Interviewer: The target is the addiction module toxin RelE, from Bacteria candidate phyla: MKFIYTKGFQKSFEKLSPKQQSQVENTLKKFALDPLNIMLKNHALHGKLTGFRAIKAANDLRIVFREEQGYIFVVLINVGTHNQIY

The starting nanobody, numbered sequentially along its chain, is: QVQLQESGGGLVQAGGSLRLSCAASGRTSPLFDMGWFRQAPGKEREFVAAVGWLLLNTYNADSVKGRFTISRDNAKNTVSLQMNSLKPEDTAVYYCAAWRGGDVPDKEPDYWGQGTQVTVSS

Folding the sequences together gives this model.
């Protein structure tokens, strides 16, 4: 699995606290091992975010992504709290 | 935003070894891949090696495969290049580089260091 970090993801990640950044890093490591791990809550998004998916990094912290070629490439779109994402 | 500072260059005999280091600094440590380019006199700058931020995937130019090993310490924001079995053809200025997009080596780096001279004598 290879991550592509969009400018939007990079900007949002940089605004996170050090603790939140660590939670995202650990979540992406788990995601790379098994993108369908039930604890990640991997699910399709709807509305203006149709075509994207999300996983849970912490209780109020979500990672928005698009996968390609069966998770060979993962394009990281955004990261943030529910209000920041939706 | 990101500042890159190389160290470890110098003069070494053919067949010898050197270890280059690059420290990244900045108030926020953005996610980026890190690596090395080199430029010999009269030649274009060429890719040497890179390592990914999160999964630590490594990429090496064919000319250095099996001789150079790139490694990364995210706690210190440093990348190192262990150079073994050095040849006179490895003589160049070595530049640390960083990519924000995670699409190394297919993209031009976003940040560059000042460079460190490596000279391999026969």
């Amino acid at each position: 699995m290879k991550f592509i970090y969009t400018k939007g993801f990079q900007k949002s990640f940089e605004k996170l606290s050090p603790k939140q950044q660590s939670q995202v890093e650990n979540t992406l490591k788990k995601f790379a091992l098994d993108p369908l791990n039930i604890m990640l809550k991997n699910h399709a998004l709807h509305g203006k975010l149709t075509g994207f998916r999300a996983i849970k990094a912490a209780n109020d912290l979500r990672i928005v992504f698009r996968e390609e070629q069966g998770y060979i490439f993962v394009v990281l779109i955004n990261v943030g709290t529910h209000n920041q994402i939706y | 935003q990101v500042q890159l500072q190389e160290s470890g260059g110098g003069l070494v005999q053919a067949g010898g070894s050197l270890r280059l280091s690059c420290a990244a600094s900045g108030r926020t440590s953005p996610l980026f891949d890190m690596g090395w380019f080199r430029q010999a006199p009269g030649k274009e700058r060429e890719f040497v090696a890179a390592v990914g931020w999160l999964l630590l995937n490594t990429y090496n130019a064919d000319s250095v495969k099996g001789r150079f090993t790139i490694s990364r310490d995210n706690a210190k924001n440093t990348v190192s290049l262990q150079m073994n079995s050095l040849k006179p053809e490895d003589t160049a200025v070595y530049y640390c580089a960083a990519w924000r997009g995670g699409d190394v080596p297919d993209k031009e780096p976003d940040y560059w260091g000042q460079g460190t001279q490596v000279t391999v004598s026969s």

Designer: All structures and binding effects here are model predictions, with no assay behind them.

Interviewer: What does L54Y+N57K do to the nanobody's CDR2?

Designer: L54 packs against target F3, E25, L28 and K29, while N57 grazes target M1. The mutant ranks far worse than the start and has no reliable pose. Tyrosine may be too bulky here, though lysine could share the blame.

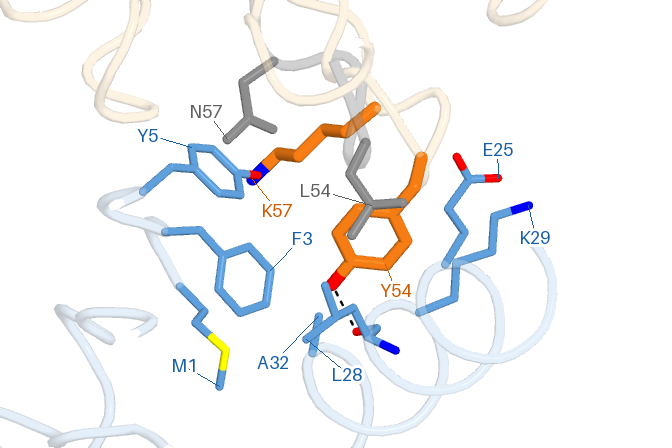
L54Y+N57K near target M1, F3, L28 and K29, with old side chains gray, new ones orange and target residues blue. The close-ups each come from a single predicted structure, whose polar contacts are dashed; the text counts only contacts that most of the models share.

Interviewer: And L54I+G101A?

Designer: Alongside that same leucine, this replaces CDR3's G101, which hydrogen-bonds to target Y5, backbone to backbone. It ranks about the same, so the start stays. I54 keeps the leucine's contacts except target K29, and A101 packs against Y5 instead of bonding. Binder R100 loses its salt bridge to target E14. Both modest replacements seem tolerable.

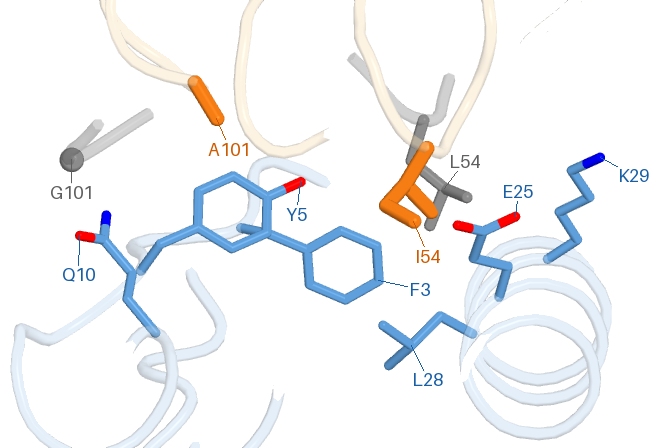
L54I+G101A beside target F3, Y5, E25 and L28.

Interviewer: What about L31N+G102S?

Designer: L31 in CDR1 rests against target F9, Q10 and F13; G102 in CDR3 skims target K2 through Y5. A weaker binder is expected, and its placement is uncertain. Polar asparagine may suit those aromatic rings poorly, or serine may crowd the target's strand.

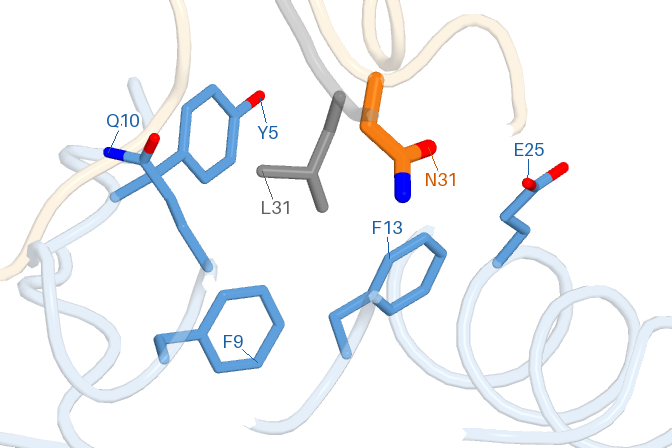
L31N, overlaid on the earlier pose, near target F9, Q10 and F13.

Interviewer: How does P30Q+G102A fare?

Designer: P30 in CDR1 has no lasting contact, and G102 lies lightly along that strand. This ranks worse, with no dependable pose. Glycine's small size or flexibility may matter, but so might proline's rigidity.

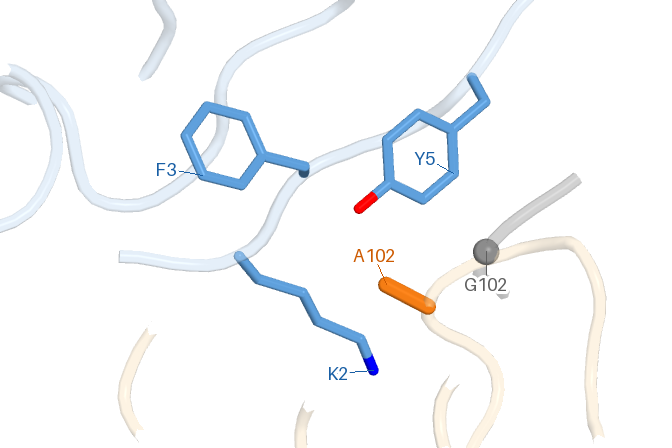
G102A beside target K2, F3 and Y5.

Interviewer: And L54A+G102N?

Designer: These replace the leucine against target F3 and L28 and the same glycine. The mutant is expected to be a weaker binder, and its pose is unresolved. Alanine probably leaves hydrophobic space unfilled, although the glycine replacement clouds the explanation.

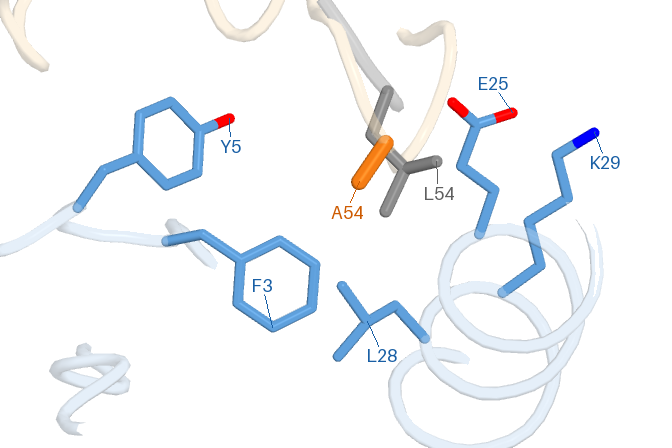
L54A near target F3, E25, L28 and K29.

Interviewer: What happens with G52T+L54I+L56S?

Designer: Of these CDR2 residues, only L54 steadily touches the target. The mutant ranks better and becomes the best design so far. I54 retains target F3, E25, L28 and K29, while T52 and S56 make no steady contact. The contacts don't explain the gain; loop shape might.

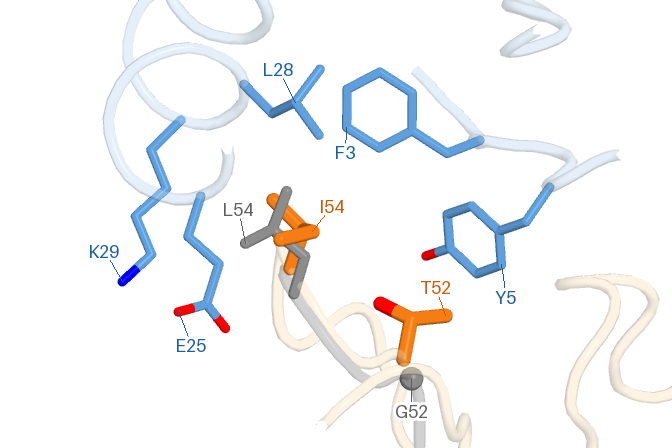
L54I+G52T near target F3, E25, L28 and K29.

Interviewer: Building on that, P30N+Y59M?

Designer: P30 now leans on target F13, while Y59 in CDR2 has no regular partner. The ranking is essentially unchanged, so neither is kept. N30 hydrogen-bonds to target E14 and M59 stays unengaged, perhaps an even trade of packing for a polar bond.

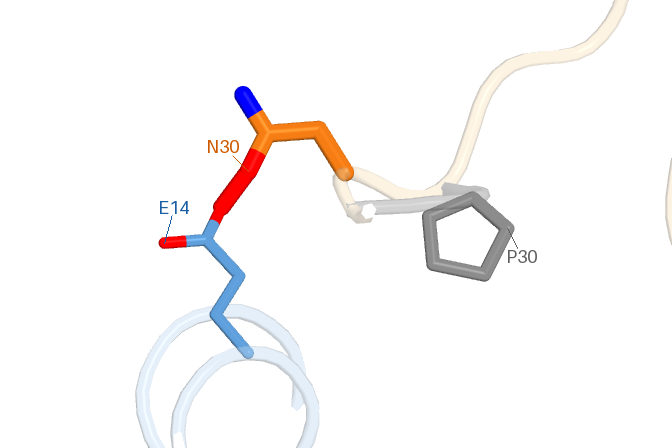
P30N beside target E14, with the old binder overlaid on the new pose.

Interviewer: What about R100L alone?

Designer: R100 in CDR3 hydrogen-bonds to target Q10 through backbone and side chain, and forms a salt bridge with target E14. The mutant ranks about level and is not adopted. Leucine keeps only the backbone bond, and binder S29 takes over target F13 from P30. Arginine's charge appears dispensable here.

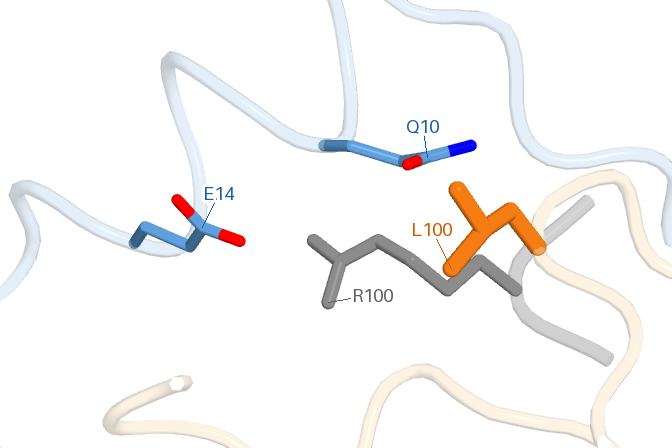
R100L beside target Q10 and E14.

Interviewer: And P30R+R100F+G102D?

Designer: P30 touches target F13, R100 holds target Q10 and E14, and G102 skims the strand. This ranks worse. R30 keeps F13 and adds a hydrogen bond to target S22 and a salt bridge to target E25, but F100 merely packs against Q10 and D102 grazes target K2 and I4. Binder G101 loses its backbone bond to target Y5, which may help outweigh the additions.

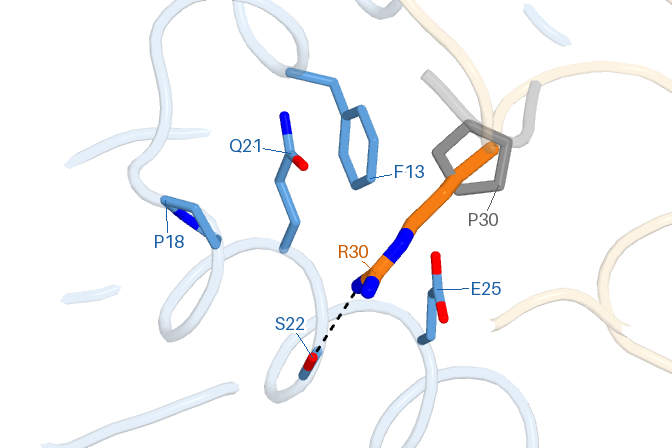
P30R near target F13, S22 and E25.

Interviewer: What does S29A+L31T+D33S do in CDR1?

Designer: S29 sits against target E14, L31 against target F9, Q10 and F13, and D33 brushes target Y5. The mutant is expected to be a weaker binder. A29 and S33 lose contact; T31 hydrogen-bonds to Q10 but gives up F9. Binder R100 also loses a bond to Q10, and G101 its bond to Y5, suggesting the disturbance spreads into CDR3.

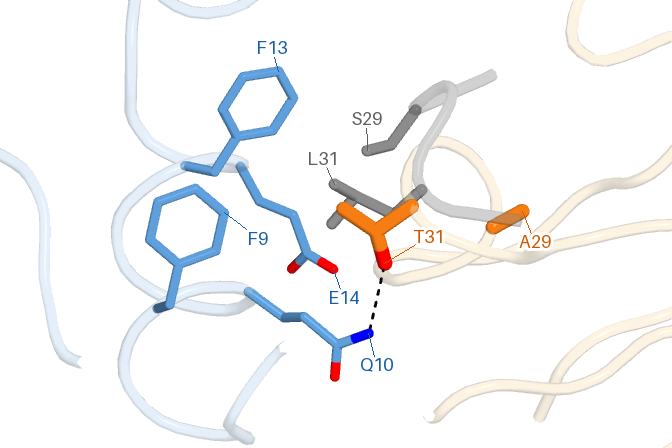
L31T+S29A near target F9, Q10, F13 and E14.

Interviewer: How about D33A+R100D+V104I?

Designer: D33 brushes target Y5, R100 pairs with target Q10 and E14, and V104's backbone in CDR3 bonds to target K2. It ranks far worse, without a trustworthy pose. Leucine was tolerated at 100, but aspartate may repel E14; the other replacements could contribute too.

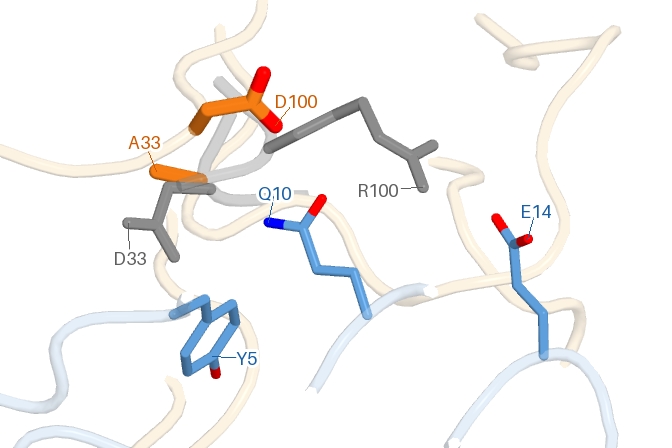
R100D+D33A near target Y5, Q10 and E14.

Interviewer: And S29A+P105L?

Designer: S29 contacts target E14, and P105 in CDR3 just reaches target K2. A weaker binder is expected. A29 only grazes the target's helices and L105 loses contact. Binder G101's bond to target Y5 goes, as does one from R100 to target Q10. Proline may have been bracing CDR3, though serine's role cannot be separated.

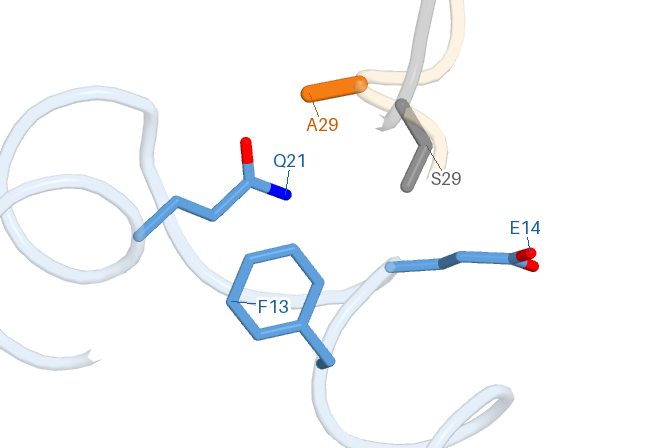
S29A near target F13, E14 and Q21.

Interviewer: What about L55M+V104W?

Designer: L55 in CDR2 nestles against target M1, F3 and A32, and V104's backbone bonds to target K2. This ranks worse, and no convincing pose emerges. Tryptophan may crowd the strand, or flexible methionine may fit less snugly than leucine.

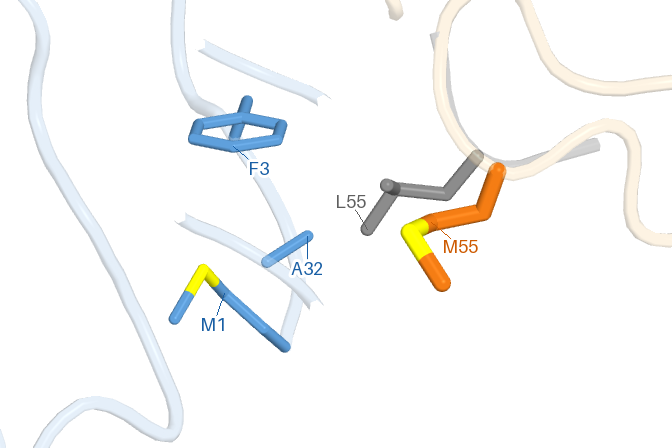
L55M beside target M1, F3 and A32.

Interviewer: And S29M+G102S?

Designer: S29 meets target E14, while G102 skims target K2 through Y5. The mutant is expected to be a much weaker binder, with no settled pose. Every mutant replacing G102 has ranked worse, which suggests glycine matters, though none changes it alone.

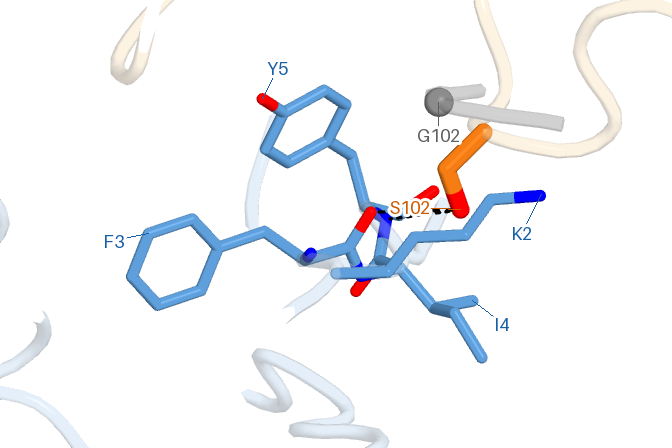
G102S along target K2, F3, I4 and Y5.

Interviewer: What happens with W53K+G101A?

Designer: W53 in CDR2 packs against target Y5, F13 and E25, and G101's backbone bonds to Y5. This ranks far better and is the new best design so far. K53 forms a salt bridge with E25, and A101 preserves the backbone bond. Binder L31 and I54 gain Y5 and L55 gains target K29, while I54 leaves target F3 and E25. Charge pairing is a plausible cause, since G101A brought no gain alongside L54I, but lysine is never tested alone.

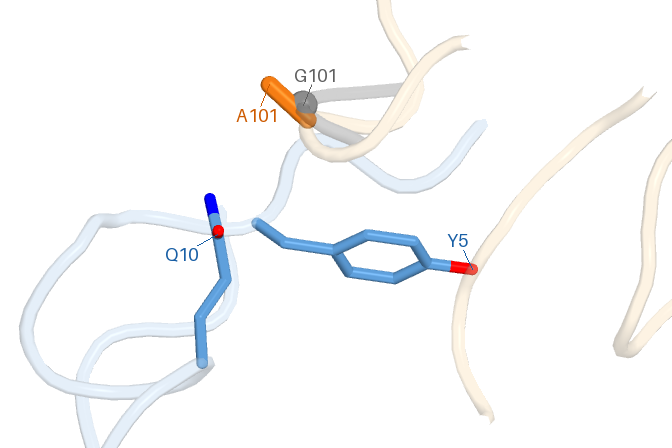
G101A beside target Y5 and Q10.

Interviewer: From there, F32I?

Designer: F32 in CDR1 has no steady target contact. The mutant is expected to be a stronger binder and is carried forward. I32 has no such contact either, but binder L31 and R100 gain backbone bonds to target Q10, while P30 leaves target F13. The smaller side chain may let the loops settle differently.

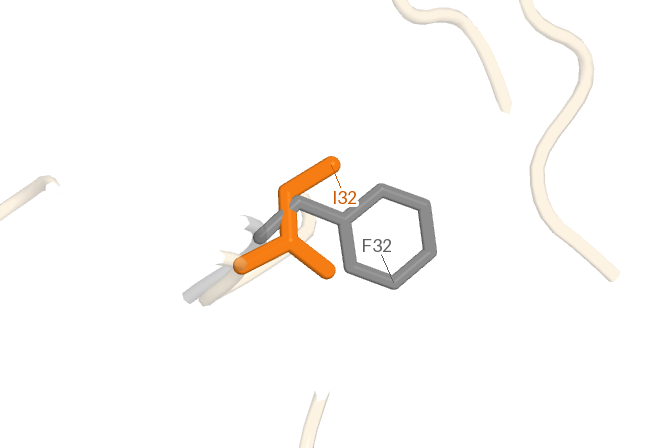
F32I, with no target residue close enough to be drawn.

Interviewer: What about D33A+K107S?

Designer: D33 brushes target Y5, and K107 in CDR3 has no lasting partner on the target. It ranks better, becoming the best design so far. Neither new residue makes steady contact. Binder I32 now packs against Y5 and P30 engages target Q10 and E14, while L31 lets go of target Y5, F9 and Q10. The benefit looks indirect, and D33A's presence in an earlier, much poorer mutant shows that context matters.

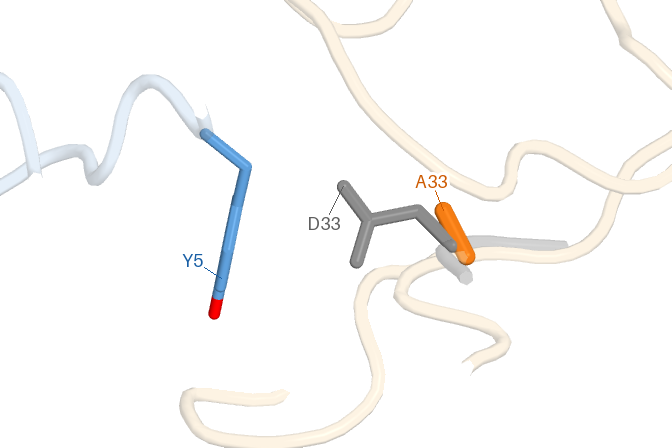
D33A near target Y5.

Interviewer: And R27N+L55Y?

Designer: R27 in CDR1 forms a salt bridge with target E14, and L55 packs against target M1, F3 and A32. The mutant ranks far worse and cannot be placed reliably. Losing the charge pair, forcing a ring into leucine's space, or both could be responsible.

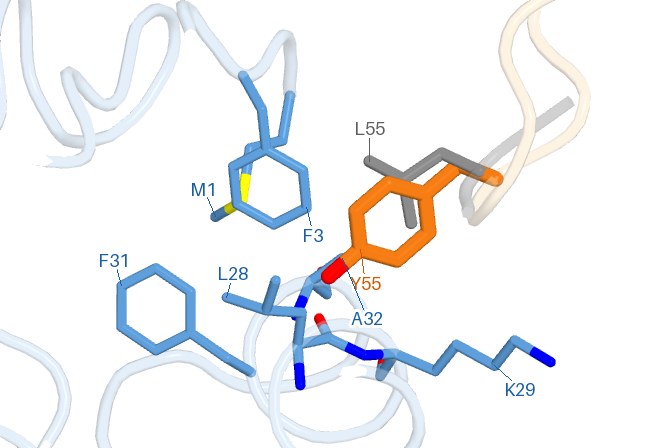
L55Y, overlaid on the earlier pose, near target M1, F3 and A32.

Interviewer: Which design is best overall?

Designer: The one carrying F32I+D33A+G52T+W53K+L54I+L56S+G101A+K107S. It ranks far better than the start, with a confidently predicted interface: QVQLQESGGGLVQAGGSLRLSCAASGRTSPLIAMGWFRQAPGKEREFVAAVTKILSNTYNADSVKGRFTISRDNAKNTVSLQMNSLKPEDTAVYYCAAWRAGDVPDSEPDYWGQGTQVTVSS

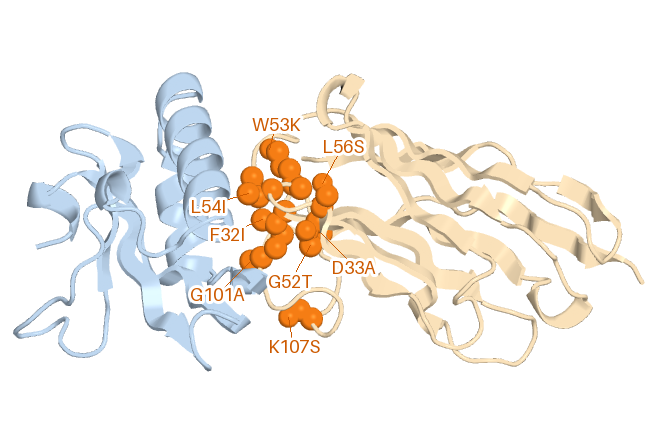
The final complex, with the target pale blue, the binder pale orange and side chains differing from the start as orange spheres.

Interviewer: So what does this target want from a binder?

Designer: The predictions favor positive side chains facing its helical glutamates: binder K53 for target E25, and R27 and R100 for target E14, although R100 could give way to leucine. They favor medium-sized, branched hydrophobic residues, with I54 against target L28 and K29, L55 against target M1, F3 and A32, and I32 against target Y5. Binder P30 and R100 hold target Q10 through their backbones.

Along the target's strand, they favor small residues at 101 and 102. In the final model, A101 packs against target K7 and Q10, G102 takes over the backbone bond to target Y5, and D103 and V104 hold target K2 through a salt bridge and a backbone bond.

They argue against replacing G102 or putting tyrosine at 54 or 55, alanine at 54, polar residues at 31 or an acid at 100. Those warnings all come from combined replacements, so each remains tentative.